A single tryptophan lies among the leucines and prolines of a loop-rich site on the target, a SnoaL-like domain-containing protein from Myxococcia. The binder is a 90-residue minibinder that meets this site mainly through its second and fourth helices. All structures and binding effects described here are computed predictions, and none has been measured.

The target sequence is: MPTAEQMRSVLNRYLQGVTDHNVDAVLALLDDDVSVEDPVGGSAGTHVVGRDAVGEFFRKGFSRSQPHPTLTGPIHTTPGHEAAMAFTLGLTLGGQASEVDVIDVVEFNDAGKIVRLRAFWNPNEIRPAG

The starting binder is: SLPAPYRRILERAGAILSAPRPPPPEEFIRIILAAFYLITVKGGLADDAPEPAREEAQRRLLGMVDELRRRHGDSPELDRLERMVNNQFG

Predicted structure:
């Protein structure tokens, strides 16, 4: 079971991987059977299962929107194997800065890999930035 | 023509614009941003769609921007949306 310190470390590396648009850095943090819901309850193609499919999902997102997450509070850990974080996600859409507020809820396996990531946000709340 | 999932997204946005009590301009800007995000980032329309589908998406999005400009006048926010659409599909 990962410690709270280990979960914070993985999530900080995840956020750095997203900021760097580095798919391989993100994939290194994922279990082979990982699932991602981004956003939760989204249309087809927003609930993705398996490390390869999740890798494609991130590659497309990075190339299409150049995301930049900025934490708006501390990473919240639990005595169990889950952690959560709130951040503002910067997006570049058609060369124009936009942003949206997101909460990720993340579950880890015994090896400390991300096994489930659920991103709580709504595209209707994307707003112009800068 | 525009594939049905993308057409539905753009038609929903346009329907809100045409509603009897339309939302204020700031909310319309967000509605256009949401539609843009869904068809481009989640849908990939600009990446590999045929030129007629890309042209139709561009026309529909710019039509919404032009209607907001007609109703509320010029603004930097509308200019940004226009640039966003033209940069993506132009």
């Amino acid at each position: 079971m990962p410690t709270a310190e280990q979960m914070r470390s993985v999530l900080n590396r995840y956020l750095q991987g997203v900021t760097d648009h580095n798919v391989d850095a993100v994939l290194a943090l994922l279990d082979d059977d990982v699932s991602v819901e981004d956003p939760v309850g989204g249309s087809a193609g927003t609930h993705v299962v398996g490390r390869d499919a999740v890798g494609e999902f991130f590659r497309k997102g990075f190339s299409r929107s150049q995301p930049h997450p900025t934490l708006t509070g501390p990473i919240h850990t639990t005595p169990g194997h889950e952690a959560a974080m709130a951040f503002t996600l910067g997006l570049t859409l058609g060369g124009q800065a936009s942003e949206v507020d997101v909460i990720d809820v993340v579950e880890f396996n015994d090896a400390g890999k991300i096994v489930r990531l659920r991103a709580f946000w709504n595209p209707n709340e994307i707003r112009p930035a800068g | 023509s525009l594939p049905a999932p993308y057409r539905r997204i753009l038609e929903r946005a346009g329907a809100i614009l045409s509603a009897p009590r339309p939302p204020p301009p700031e909310e319309f800007i967000r509605i256009i941003l949401a539609a843009f995000y869904l068809i481009t980032v989640k849908g990939g329309l600009a990446d590999d769609a045929p030129e007629p589908a890309r042209e139709e998406a561009q026309r529909r999005l710019l039509g919404m921007v032009d209607e907001l400009r007609r109703r509320h006048g010029d603004s930097p926010e509308l200019d940004r949306l226009e640039r966003m659409v033209n940069n993506q599909f132009g």

At the outset, the binder's Tyr37, on helix 2, rests against that tryptophan, Trp121, and the target's Leu91, Leu93 and Ile126. Helix 4 lies along the target stretch from Leu93 to Ala97. Every substitution is made in the binder, and each round is compared with the working design, the best one so far.

## Round 1: R80A and M84W

On helix 4, Arg80 hydrogen-bonds to the backbone of the target's Ala97 and Ala129, while Met84 packs against its Leu93 and Gln96. Replacing them with alanine and tryptophan is predicted to cause a large loss of affinity. No reliable pose emerges. Lost hydrogen bonds and a bulky indole are both plausible causes, but the pair cannot separate them.

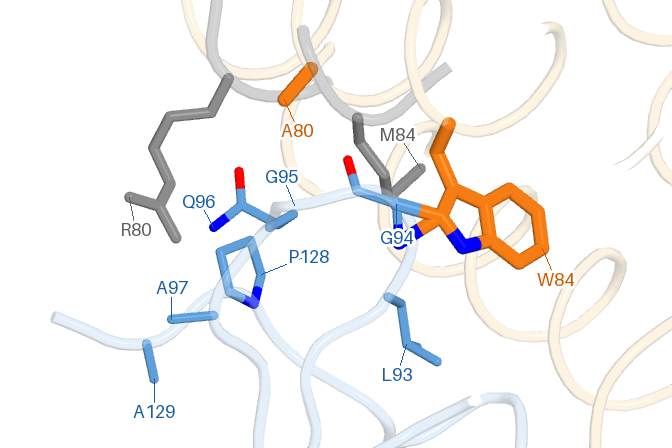
R80A and M84W near the target's Leu93, Gln96, Ala97 and Ala129, with old side chains gray, new ones orange and target residues blue. Here and below, any dashes link polar atoms that lie close in one sampled model; the text goes by what most predictions agree on, which may be fewer bonds.

## Round 2: R80S and M84L

The same backbone-binding arginine and packing methionine become serine and leucine. Predicted affinity weakens greatly, and the binder again cannot be placed with confidence. Serine probably lacks arginine's reach, and leucine, though hydrophobic, branches where methionine is slender. Both pairs are set aside.

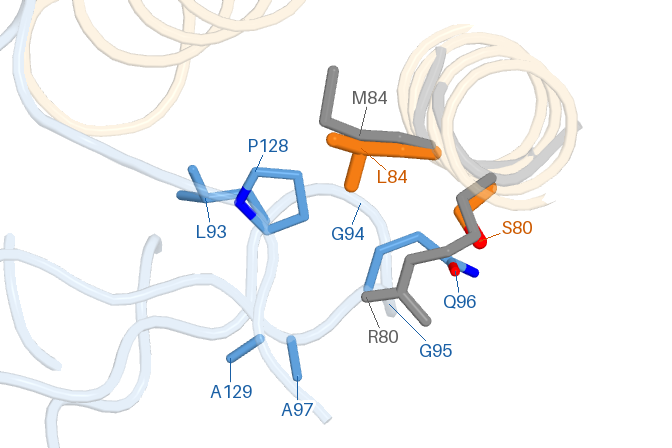
R80S and M84L, laid onto the earlier design's pose, near the target's Leu93, Gln96 and Ala97.

## Round 3: A34S

Ala34, on helix 2, sits against the target's Pro123. Carrying serine here, the binder is expected to bind about as well as the working design, which stays unchanged. Ser34 hydrogen-bonds to the target's Asn124 in place of the proline contact, apparently an even trade.

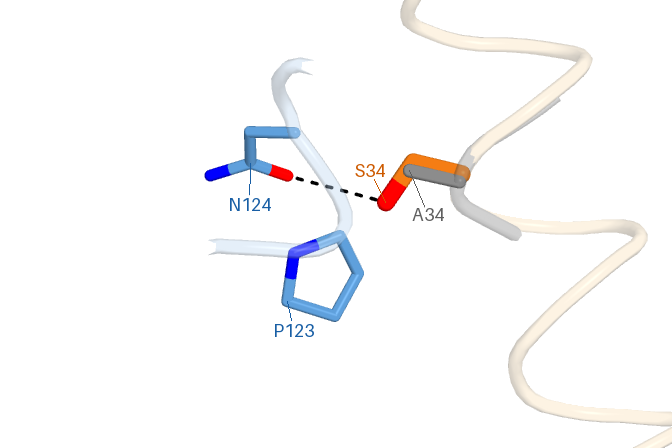
A34S beside the target's Pro123 and Asn124.

## Round 4: M84V

Met84 alone is changed, with valine taking its place against the target's Leu93 and Gln96. Modelled binding falls sharply, and valine is not kept. Val84 still touches both residues, but the binder's Leu33 loses the target's Arg127 and Pro128, and its Phe36 loses Leu93. New contacts, including a salt bridge from the binder's Lys42 to the target's Asp38, do not compensate. A shorter, branched side chain may alter how both helices seat.

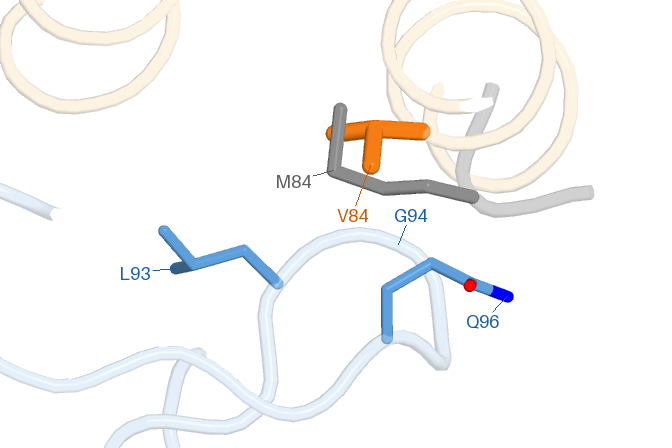
M84V beside the target's Leu93, Gly94 and Gln96.

## Round 5: M84T

Threonine now replaces the same methionine. The prediction is a loss of affinity, clear but smaller than with valine, so Met84 stays. Thr84 touches only the target's Leu93. The binder's Arg80 picks up the target's Gln96 and Pro128, while its Leu33 again loses Arg127 and Pro128. Both short, branched residues seem to lack methionine's reach, and the added Arg80 contacts may soften the loss here.

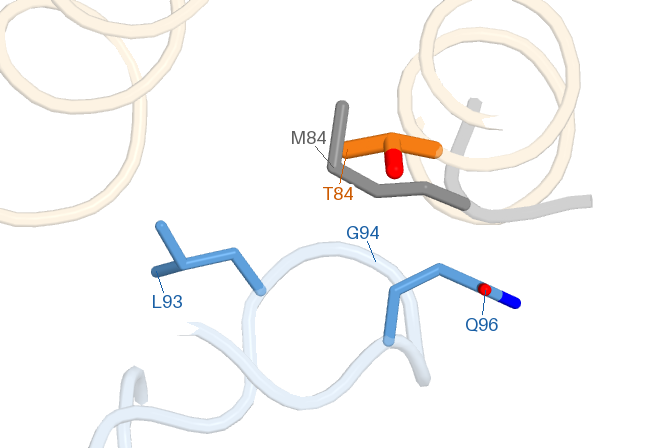
M84T beside the target's Leu93, Gly94 and Gln96.

## Round 6: F36Y

Phe36, on helix 2, packs against the target's Leu93, and tyrosine adds just a hydroxyl to its ring. Computed affinity drops steeply, and the variant is discarded. With no dependable pose, the cause is uncertain, but there may be neither room nor a polar partner for the hydroxyl.

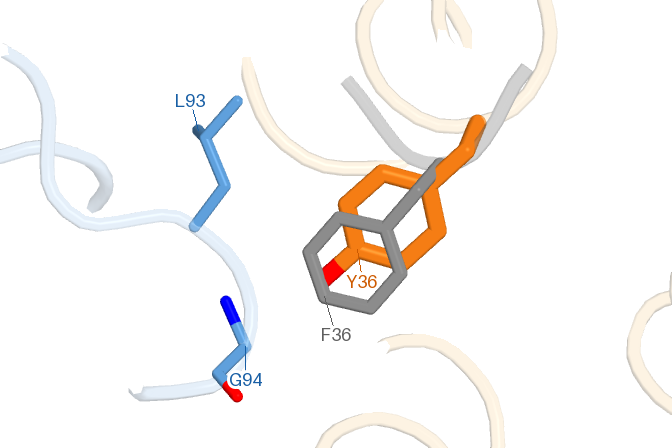
F36Y near the target's Leu93 and Gly94.

## Round 7: Q88A

Gln88, on helix 4, only grazes the target's Gly94. Carrying alanine here, the binder is predicted to bind more strongly, and Q88A enters the working design. Ala88 likewise just brushes Gly94, while the binder's Arg80 gains packing against the target's Gln96. These contacts do little to explain the gain, although alanine may help by stabilizing the helix.

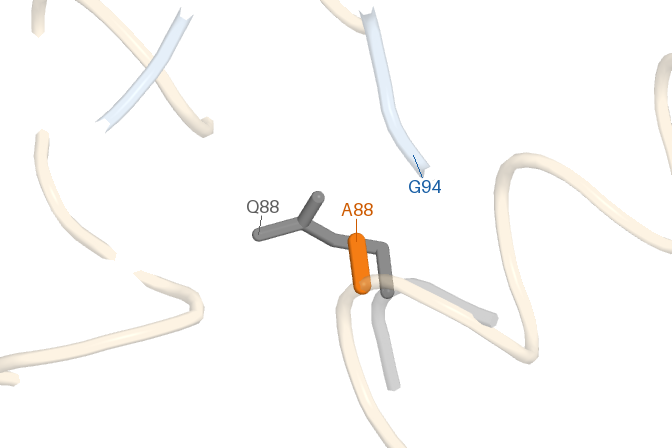
Q88A near the target's Gly94.

## Round 8: F36Y and V41Y

Phe36, against the target's Leu93, becomes tyrosine. So does Val41, which packs on the target's Arg64 and Ser65 and makes a backbone hydrogen bond with Arg64. Predicted binding is far below that of the working design, and no credible pose is found. F36Y was already damaging alone, so this says little about Tyr41.

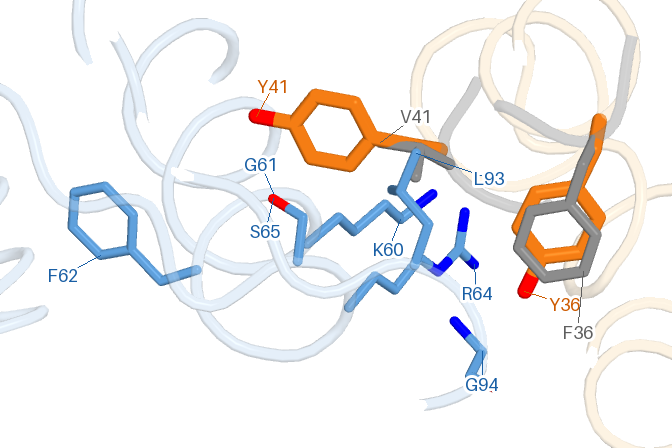
F36Y and V41Y near the target's Arg64, Ser65 and Leu93.

## Round 9: A34R and L38D

The binder's Ala34 and Leu38 both touch the target's Pro123, and both receive charged side chains. A large affinity loss is predicted, and neither is retained. Arg34 packs on Pro123 and Asn124 and hydrogen-bonds to the latter, but the new aspartate finds no stable partner. Further along, the binder's Lys42 loses the target's Asp38 and Thr46, and its Asp47 loses a salt bridge to the target's Arg64. Charge may suit this proline surface poorly, though neither substitution is isolated.

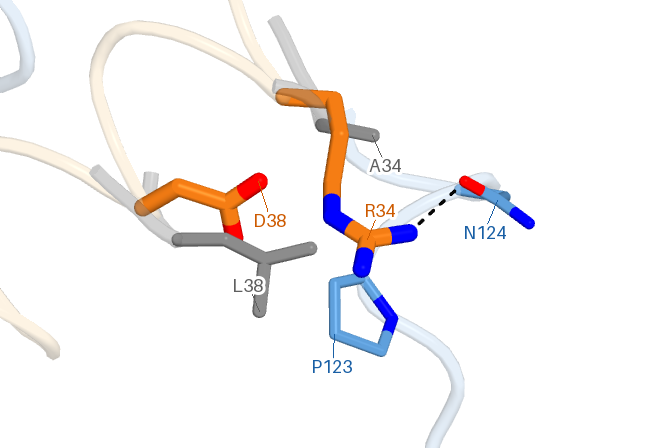
A34R and L38D beside the target's Pro123 and Asn124.

## Round 10: I29M

Ile29, on helix 2, packs against the target's Pro128. Methionine here greatly weakens predicted affinity and is dropped. Met29 makes no lasting contact, and the binder's Leu33 also loses the target's Arg127 and Pro128. Isoleucine's compact shape probably holds this loop in a way that a flexible chain cannot.

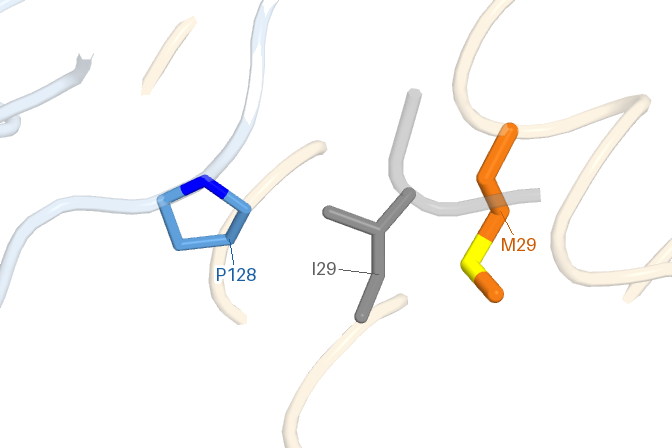
I29M near the target's Pro128.

## Round 11: L33Y and F36W

Leu33 lies along the target's Ile126, Arg127 and Pro128, and Phe36 meets its Leu93. With larger aromatics at both positions, the binder is expected to be much weaker than the working design. Its placement is unresolved. Crowding is a reasonable guess, but it cannot be assigned to either ring.

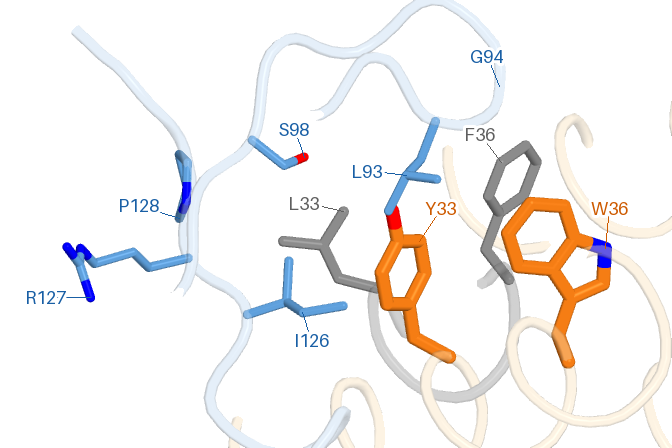
L33Y and F36W near the target's Leu93, Ile126, Arg127 and Pro128.

## Round 12: V41Y and M84D

Tyrosine replaces Val41, which sits on the target's Arg64 and Ser65, and aspartate replaces Met84, which sits on its Leu93 and Gln96. Computed binding is down sharply, with no trustworthy pose, and the pair is rejected. A short, charged group seems ill-suited to packing on leucine, although the tyrosine may also contribute.

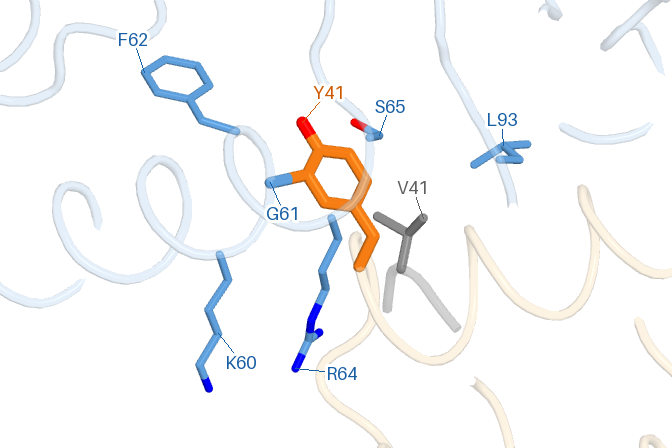
V41Y near the target's Arg64, Ser65 and Leu93.

## Round 13: L33Y and M84Q

Leu33, which spans the target's Ile126 to Pro128, becomes tyrosine, and Met84, against its Leu93 and Gln96, becomes glutamine. The predicted loss is large, and both are set aside. Tyr33 keeps only Ile126, and the binder's Ile29 loses Pro128. Gln84 still touches Gln96 but exchanges packing on Leu93 for a hydrogen bond to its backbone. Reduced nonpolar packing at either position could be responsible.

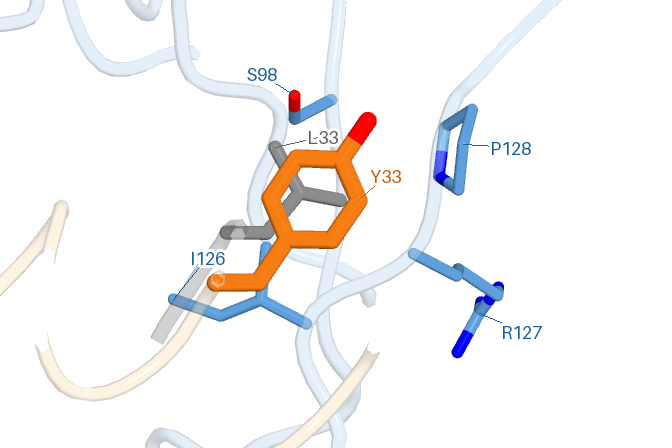
L33Y beside the target's Ile126, Arg127 and Pro128.

## Round 14: V41Y and K42R

Val41, on the target's Arg64 and Ser65, again becomes tyrosine. Lys42, which hydrogen-bonds to the backbone of the target's Asp38 and packs on its Thr46, becomes arginine. Modelled affinity weakens greatly, so the working design stands.

Locally the contacts look attractive. Tyr41 packs on the target's Arg64 and Leu93 and hydrogen-bonds to the Gly94 backbone, while Arg42 adds an Asp38 salt bridge and packing on Phe57. However, the binder's Ile29 and Leu33 both lose Pro128, suggesting that extra bulk at one end of helix 2 unseats the other.

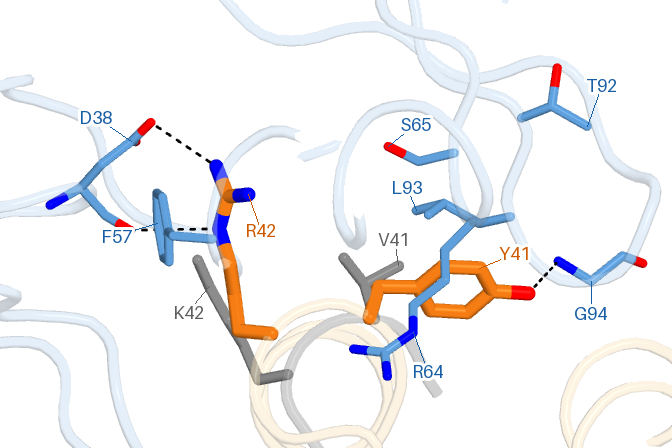
V41Y and K42R among the target's Asp38, Phe57, Arg64, Leu93 and Gly94.

## Round 15: Y37V and N87Q

Tyr37, touching the target's Leu93, Trp121, Pro123 and Ile126 in the working design, shrinks to valine. Asn87, which packs on the target's Gly94 and hydrogen-bonds to its backbone, lengthens to glutamine. Carrying both, the binder is predicted to be weaker, and neither is kept. The pose shifts: Val37 retains only Leu93 and Ile126, Gln87 makes no steady contact, and the grip on the target's Pro128 loosens. Either the missing ring or the lost hydrogen bond could account for this.

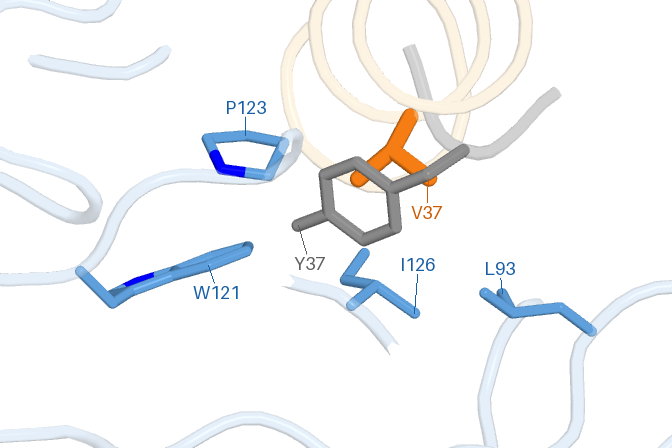
Y37V among the target's Leu93, Trp121, Pro123 and Ile126.

## Round 16: V41T

Val41, against the target's Arg64 and Ser65, is replaced by the similarly shaped threonine. Predicted binding falls far below that of the working design, and the complex has no well-defined pose. Because essentially only a methyl becomes a hydroxyl, the position probably needs nonpolar character, even beside polar target residues.

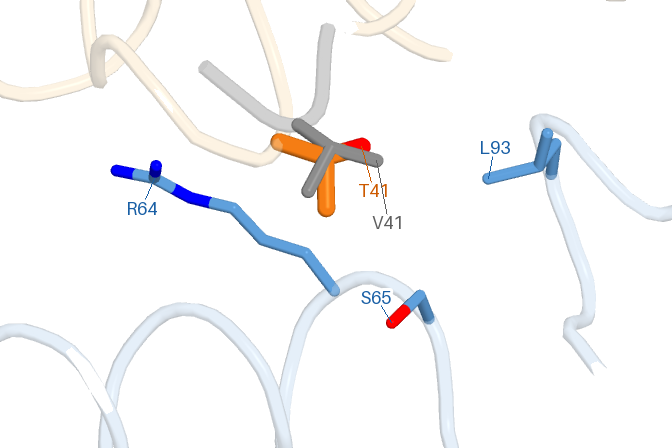
V41T near the target's Arg64, Ser65 and Leu93.

## Round 17: I39V and E77L

Neither Ile39, on helix 2, nor Glu77, on helix 4, contacts the target consistently. Changing them to valine and leucine gives a predicted affinity gain, and both join the working design. Val39 still has no steady contact, but Leu77 packs on the target's Pro128. The binder's Arg30 gains the target's Glu125 and its Met84 gains Gly94, while its Arg80 stops packing on Gln96. Added nonpolar cover for the proline is a likely reason, though a contribution from I39V cannot be excluded.

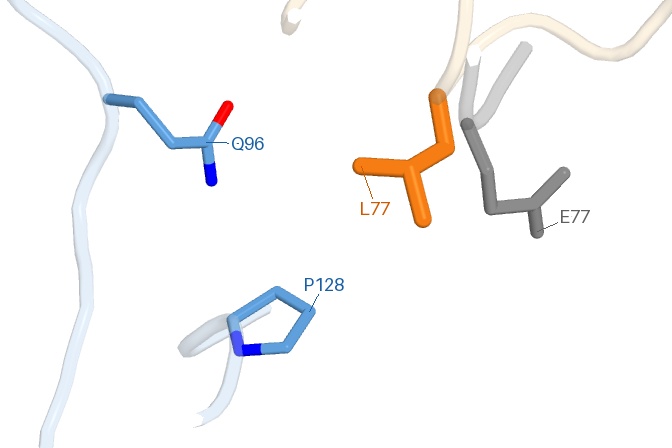
E77L near the target's Gln96 and Pro128.

## What the target asks of a binder

The best design carries I39V, E77L and Q88A. It has a confidently modelled interface and is predicted to bind far better than the starting binder.

Its sequence is: SLPAPYRRILERAGAILSAPRPPPPEEFIRIILAAFYLVTVKGGLADDAPEPAREEAQRRLLGMVDELRRRHGDSPLLDRLERMVNNAFG

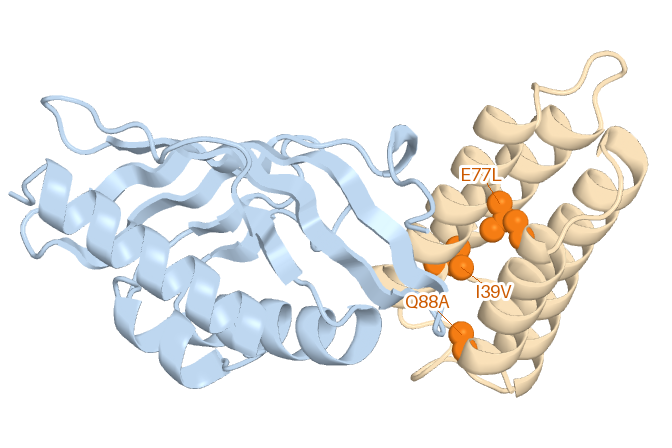
The final complex, with the target pale blue, the binder pale orange and side chains that differ from the start as orange spheres.

The predictions favor close nonpolar packing on two parts of the target. The loop around Pro128 takes aliphatic side chains, here the binder's Ile29, Leu33 and Leu77, and weaker variants with a defined pose often lose contact with it. Leu93 takes the binder's Phe36, Tyr37 and long, unbranched Met84, with Tyr37 also reaching Trp121. Smaller contacts call for a nonpolar Val41 against the target's Arg64 and Ser65, and probably Leu38 against its Pro123. Binder position 34 accepts alanine or serine, and position 88 favors alanine over glutamine.

Polar contacts complete the interface. The binder's Asp47 and Asp48 form salt bridges with the target's Arg64, its Lys42 and Asn87 bind the backbone of Asp38 and Gly94 respectively, and its Arg80 binds Gln96 and the Gly130 backbone. None of these is tested alone, so their individual worth is uncertain.

The predictions argue against added hydroxyls at binder positions 36 and 41, short branched residues at 84, methionine at 29 and, from paired changes only, larger rings at the packed positions. They also disfavor gaining a hydrogen bond or salt bridge at the cost of packing on the target's Pro128 and Leu93.